# Mutating a minibinder against an SMI1/KNR4 family protein

The target is an SMI1/KNR4 family protein from Paenibacillus: MDTIQFKVEYSEDQDAQVLGIYINGENLVELIRRYENQFDPSIAGGYEGLNIKFLNNIKEHFTGKLNEDDLFYYEGKTLIMGCNCGEPGCWPILIKVIEEDEVIVWNEFEQPHRNEESASGHWDYSKFKPLRFNRKQYEEQLKIICEKLKEDDNST

The starting binder is: MSNKNFSEEERKEMKEELKELLEEYEKAPDDPDVRKEAVFKLTILGLKNLSGKERKELYDEFYDIAAKEGITDLDEIAKYLTKFLIKKIIEKL

The predicted pose of the binder on its target:
């Protein structure tokens, strides 16, 4: 089982607080960069966390229950990171969130706009192993970050 | 903008604000502060008011153009996408 942690981090490029995601203690950006190096080292891992100002439904976001009207909705998949510019459709990477009784699965990693005509062609994530989280640990971490974001909104 | 009902006055004000944003963006598209402001205003005045289907249609259109024109660099994608979306939202208002 993999472990997940969420952290609020400052992005200099966005001049904003963004959502950092850590898998087994490692920054998800670095994990994905290592996989993408096989495609194009010059652009691999060009992600930053999502601007927390626009993460209005964080529990729904990370349980695969986003409303179609949510800014980060992508046809039944979840946007987890994007471009350092902060625009959600710029350099998106998606996952499918699957709930299985006691396990949360992140599968079907995808840059949704890449094809054979894209720079460095199509990027095939089929060999990127699914991440499997203990549901209780996953939901606990969502609760922690959700409470932290509420405290930031309610600050005086 | 199918997700929001705006009065004619609100639409006019939003359109004027986005036109000013586009003008400032085109003057200094490589200035990080200009880009940050553009992305923020584009998001609150435009993207949040679209349905997921409307956003996907715009993204698909942009990335088709980017592929045909050989736009390969992440910074160029960011710069041109922001400009493209501002223009499209103005047209929808």
């Amino acid at each position: 089982m993999d472990t997940i942690q969420f952290k609020v981090e400052y992005s200099e490029d966005q001049d904003a607080q963004v959502l950092g995601i850590y898998i087994n203690g490692e920054n998800l950006v670095e994990l994905i960069r290592r996989y993408e190096n096989q495609f194009d080292p010059s652009i691999a891992g060009g992600y930053e966390g999502l601007n927390i100002k626009f993460l209005n439904n964080i529990k729904e976001h990370f349980t695969g229950k986003l409303n179609e009207d949510d800014l980060f909705y992508y046809e039944g998949k979840t946007l987890i990171m994007g471009c350092n510019c902060g625009e959600p459709g710029c350099w998106p990477i998606l996952i499918k969130v699957i709930e299985e009784d006691e396990v949360i699965v992140w599968n079907e990693f995808e840059q949704p706009h890449r094809n054979e005509e894209s720079a460095s062609g199509h990027w095939d994530y089929s060999k990127f192993k699914p991440l499997r989280f203990n549901r209780k640990q996953y939901e606990e971490q969502l609760k922690i970050i959700c409470e932290k974001l509420k405290e930031d909104d309610n600050s005086t | 903008m199918s997700n929001k009902n705006f009065s004619e006055e609100e639409r006019k004000e939003m359109k004027e604000e986005l036109k000013e944003l586009l003008e400032e963006y085109e003057k200094a598209p490589d200035d990080p502060d200009v880009r940050k402001e553009a992305v923020f205003k584009l998001t609150i005045l435009g993207l949040k008011n679209l349905s997921g289907k409307e956003r996907k249609e715009l993204y698909d259109e942009f990335y088709d153009i980017a592929a045909k024109e050989g736009i390969t660099d992440l910074d160029e994608i960011a710069k041109y996408l922001t400009k493209f979306l501002i223009k499209k939202i103005i047209e929808k208002l």

All structures and outcomes here are computed rather than measured, so real binding may differ.

## N3→K, I44→L and Y63→Q

Would these mutations change how the starting binder is predicted to bind? Yes, it is expected to bind more weakly.

Binder K3 still hydrogen-bonds to target D69, but L44 loses steady contact with target F54. Q63 stays against target H113 without the tyrosine's ring or its backbone hydrogen bonds to target G89 and W91. Poorer hydrophobic packing may be responsible, though no mutation is isolated. The starting binder remains the working design.

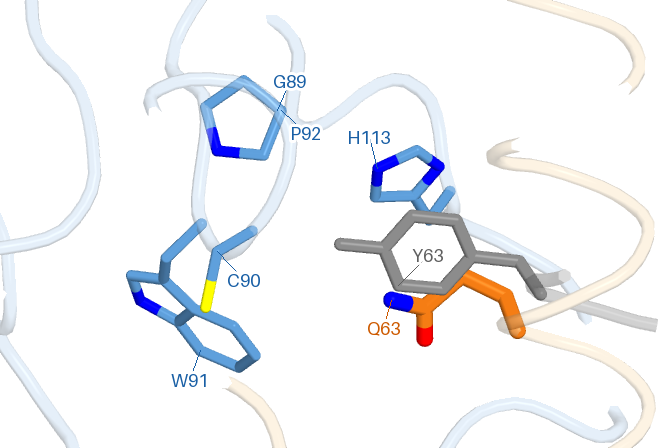
Y63→Q near target G89, W91 and H113, with the old side chain gray, the new one orange and target residues blue. Throughout, dashed lines are the polar contacts of just the one model drawn; the text counts only contacts that most of the models share.

## L47→E, Y59→G and D60→E

Does this combination strengthen predicted binding? No, binding gets far weaker.

The binder can no longer be placed reliably, so only the old contacts offer clues. Binder Y59 lies against target Y74, E87, G89 and H113, and glycine removes that whole side chain. Binder L47 also touches E87, which a glutamate might repel, while binder D60 only grazes H113.

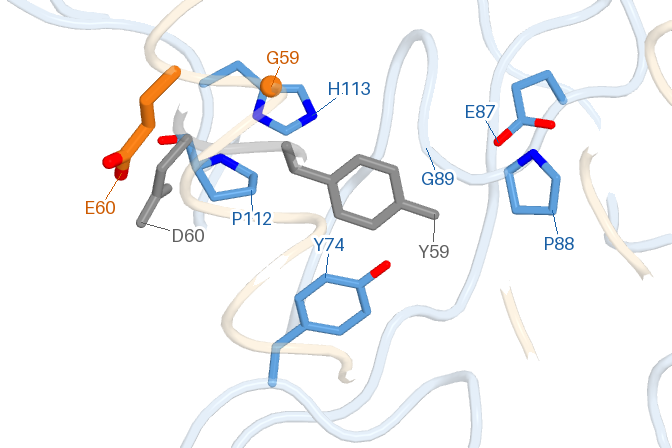
Y59→G and D60→E near target Y74, E87, G89 and H113.

## G52→E, Y59→E and Y63→L

Are these mutations neutral for binding? No, they are predicted to be highly detrimental.

The new binding arrangement is uncertain. In the working design, G52 makes a backbone hydrogen bond with target E68, and both tyrosines contact target G89 and H113. Losing two rings while adding negative charge near target E68 and E87 plausibly disrupts the fit.

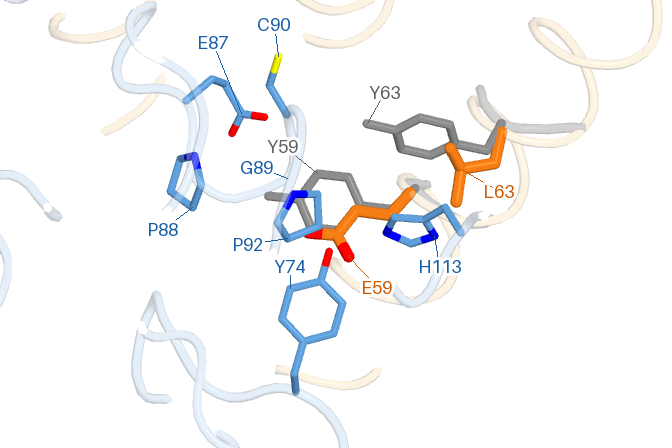
Y59→E and Y63→L, overlaid on the earlier pose, near target E87, G89 and H113.

## Y63→F

Is the Y63→F variant a stronger binder than the working design? Yes, it is predicted to be stronger.

Removing the hydroxyl ends the hydrogen bonds to the backbone of target G89 and W91, and binder Y59 also loses its bond to G89. The ring still rests on target H113 and now meets C90. This suggests that the site values aromatic packing over a polar tip, which is costly to take out of water. F63 joins the working design.

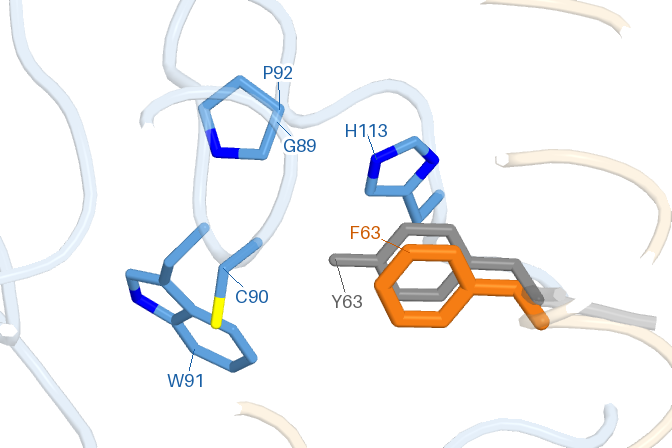
Y63→F near target G89, C90, W91 and H113.

## D60→F

Would D60→F tighten or loosen the modelled grip on the target? Loosen it, greatly.

Binder D60 only brushes target Y74, whereas phenylalanine presses against target P112 and H113. Some polar contacts appear elsewhere, but binder L47 and K56 lose their packing against target E87 and E75, respectively. The bulky ring may shift the binder out of a better fit.

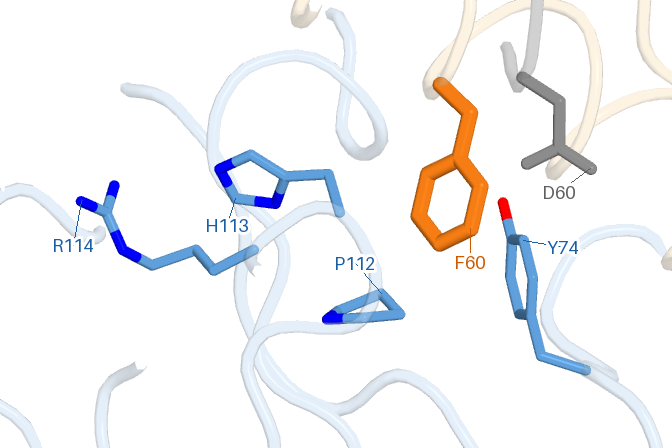
D60→F near target Y74, P112 and H113.

## R55→F, F63→M and A78→M

Would this trio bind any differently from the working design? Yes, far more weakly, according to the prediction.

No dependable complex emerges. Binder R55 normally hydrogen-bonds to the backbone of target D70, which a phenylalanine side chain cannot do. Methionine replaces both the ring against target C90 and H113 and the small alanine against target C85. Any of these could contribute.

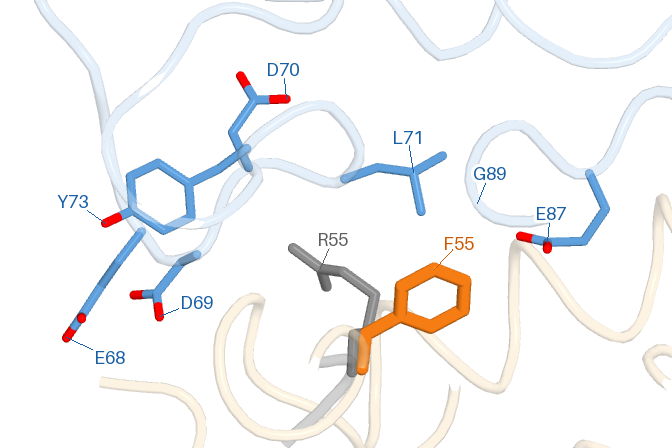
R55→F, overlaid on the earlier pose, near target D70 and L71.

## A78→W

Does A78→W strengthen the binder's hold? No, predicted binding gets much weaker.

On the binder's fourth helix, A78 touches target C85. Tryptophan also reaches target C83, N84 and C90, but binder I44 leaves target F54 and binder K56 loses its salt bridge to target E75. Such a large, rigid ring may pry distant parts of the interface apart.

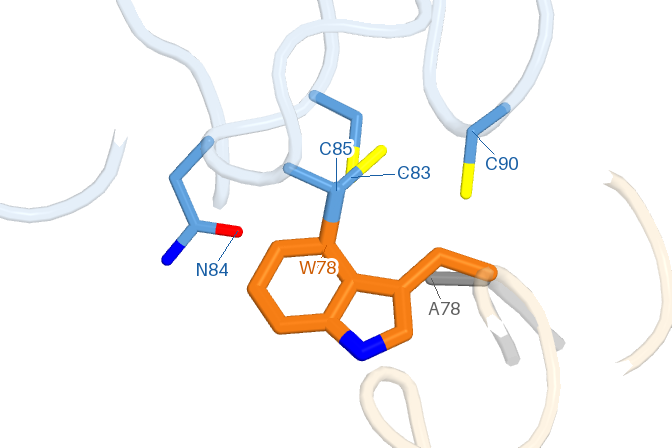
A78→W near target C83, N84, C85 and C90.

## K36→R, T43→I and A67→D

Is this set neutral as far as binding goes? No, it is predicted to be beneficial.

Binder R36 keeps lysine's hydrogen bond to the backbone of target E12 and adds one to that of D13, as arginine's multiple donors allow. Binder I43 meets target F54 and L71 as threonine does, but offers them a fully nonpolar surface. Binder position 67 trades contact with target E117 for S118 and A119, hydrogen-bonding to the latter's backbone. Credit cannot be divided, and all three enter the working design.

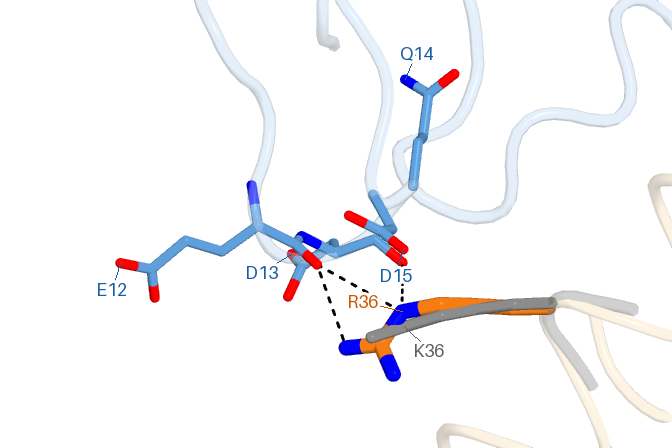
K36→R near target E12, D13, Q14 and D15.

## I44→V

Is the I44→V variant a stronger binder? No, it is predicted to be about equivalent.

Both side chains reach target F54 from the binder's second helix, so the smaller branched residue apparently suffices. The working design keeps I44.

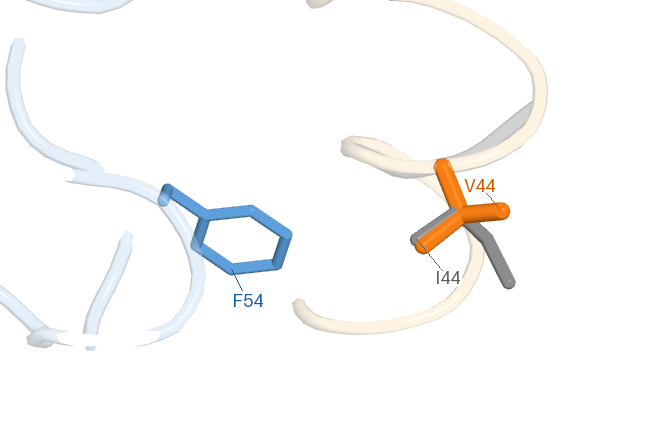
I44→V beside target F54.

## K56→Y

Would K56→Y tighten or loosen the predicted grip? Neither, likely.

Binder K56 forms a salt bridge with target E75. Tyrosine gives that up but lies against target Y74, E75 and H113, while binder D60 gains a hydrogen bond to H113. Gains and losses may cancel, and K56 stays.

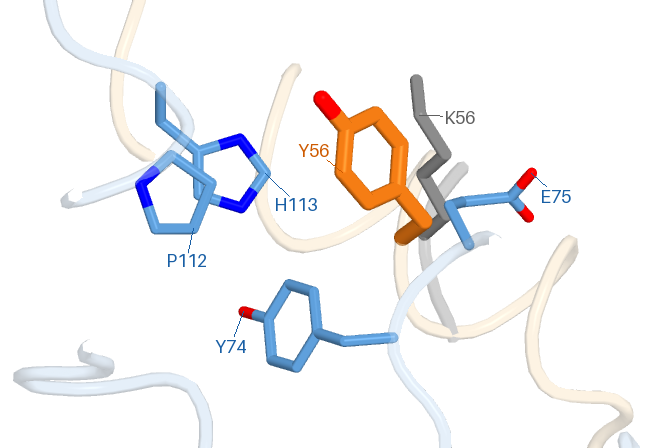
K56→Y near target Y74, E75 and H113.

## R36→H, V39→I and D60→P

Would these mutations leave the binder binding any differently? No, essentially no differently in the prediction.

Binder H36 keeps the backbone hydrogen bond to target D13 but not E12. Binder I39 adds target C85 to valine's contacts with G86 and E87. P60 has no steady partner, and neighboring binder Y59 loses some packing. These effects may offset one another, and none of the mutations is kept.

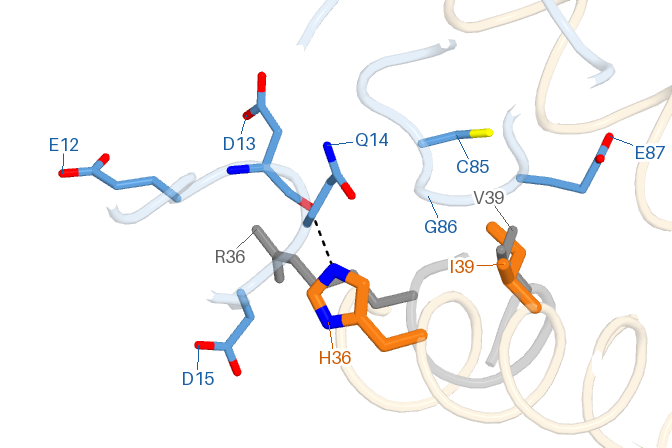
R36→H and V39→I near target D13, Q14, C85, G86 and E87.

## L50→D

Does L50→D strengthen the hold on the target? No, computed binding gets far weaker.

This binder loop position hardly reaches the target with either side chain, so direct contacts explain little. Binder R55, however, loses its hydrogen bond to target D70, and the packing of binder I43 and L47 rearranges. A negative charge near target D69 may unsettle the region.

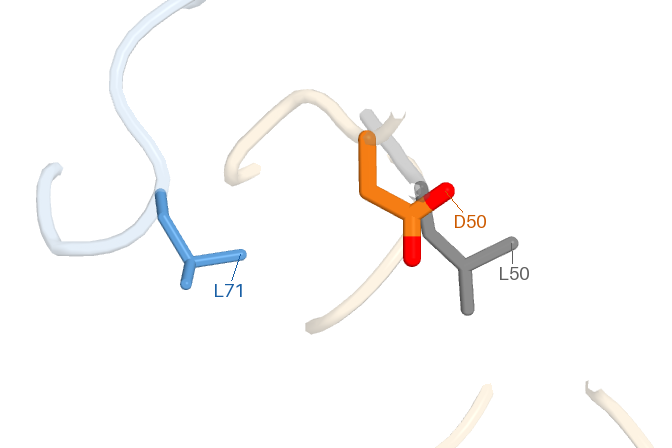
L50→D near target L71.

## V39→S, Y59→T and F63→Q

Are these changes neutral for binding? No, they are expected to be severely detrimental.

The binder's position becomes uncertain. Polar side chains replace the valine against target G86 and E87 and both rings against target H113. The lost packing is a likely cause, though the individual effects cannot be separated.

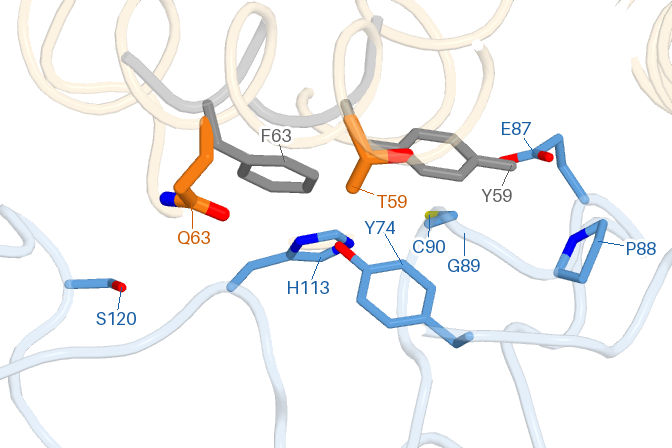
Y59→T and F63→Q, overlaid on the earlier pose, near target Y74, E87 and H113.

## A78→E

Is the A78→E variant stronger than the working design? No, its predicted binding is roughly equivalent.

Glutamate keeps alanine's contact with target C85 and extends to C90. Unlike tryptophan, it is slim and flexible, which may let it fit without disturbing the interface. A78 is retained.

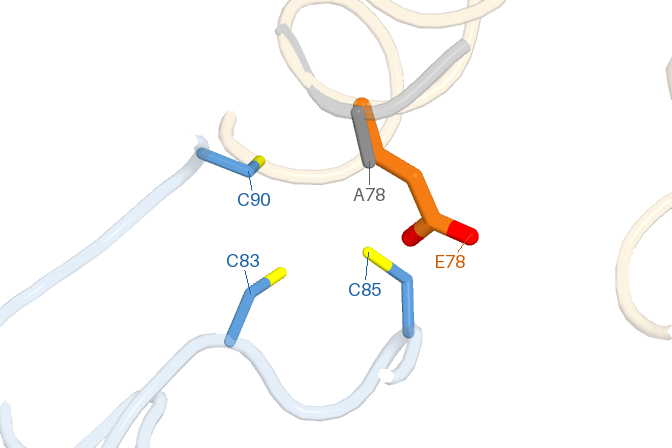
A78→E near target C83, C85 and C90.

## L74→Y

Would L74→Y tighten or loosen the grip? Neither, the prediction suggests.

On the binder's fourth helix, L74 rests against target G46 and W91. Tyrosine preserves both contacts and also reaches target I43. There seems to be room for a ring but little reward, so L74 stays.

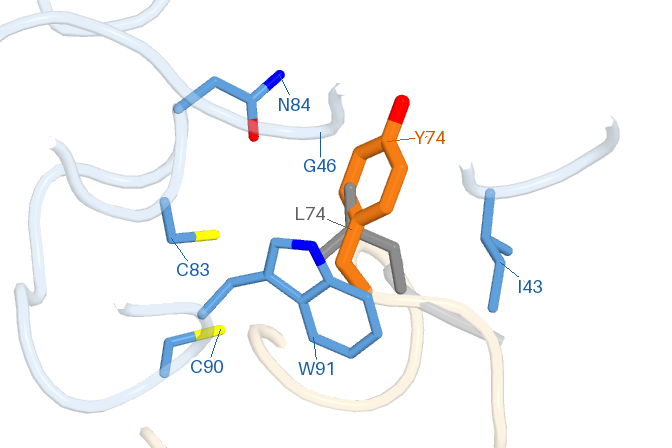
L74→Y near target I43, G46 and W91.

## Y80→D

Would Y80→D make the binder bind any differently? Yes, it is predicted to bind more strongly.

Neither residue at this fourth-helix position touches the target steadily, so the effect is presumably indirect. Binder D67 gains a salt bridge with target R114, binder F63 meets target W91, and binder K56 meets target Y74, while binder I77 and L85 lose contacts. The binder may settle differently, though the contacts do not show why. D80 is carried forward.

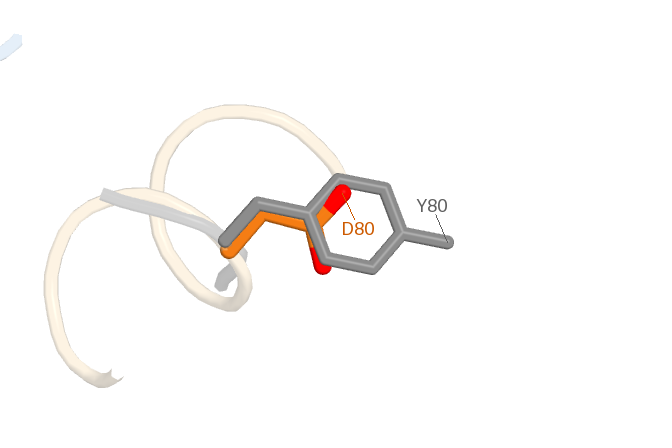
Y80→D, with no target residue close enough to be drawn.

## The resulting design

The best design, predicted to bind far more strongly than the start, carries K36→R, T43→I, Y63→F, A67→D and Y80→D: MSNKNFSEEERKEMKEELKELLEEYEKAPDDPDVRREAVFKLIILGLKNLSGKERKELYDEFFDIADKEGITDLDEIAKDLTKFLIKKIIEKL

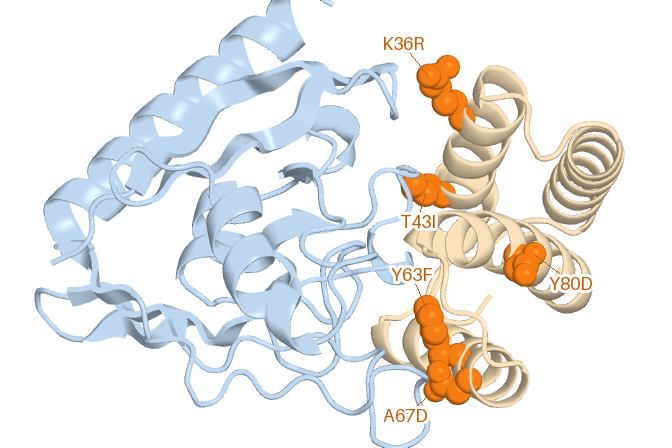
The final complex, with the target pale blue, the binder pale orange and side chains that differ from the start as orange spheres.

## What this target wants from a binder

The predictions favor aromatic rings at binder positions 59 and 63, against target H113 and the E87 to W91 stretch. Phenylalanine outperforms tyrosine at 63, and every design lacking Y59 fares far worse, although each has other mutations too. Along the same helix, binder R55, K56 and D67 supply polar links to target D70, E75 and R114, with tyrosine also tolerated at 56.

The favored design covers target F54 with nonpolar residues at 40, 43 and 44, and reaches the backbone of target E12 and D13 with R36. Binder V39 and L47 lie against target E87, while binder L74, A78 and L81 meet target W91, C85 and C90. Away from direct contact, aspartate is preferred to tyrosine at 80.

The predictions argue against phenylalanine at 60, tryptophan at 78, aspartate at 50 and combinations that strip the rings from 59 or 63. Extra contacts from a larger side chain do not by themselves improve predicted binding.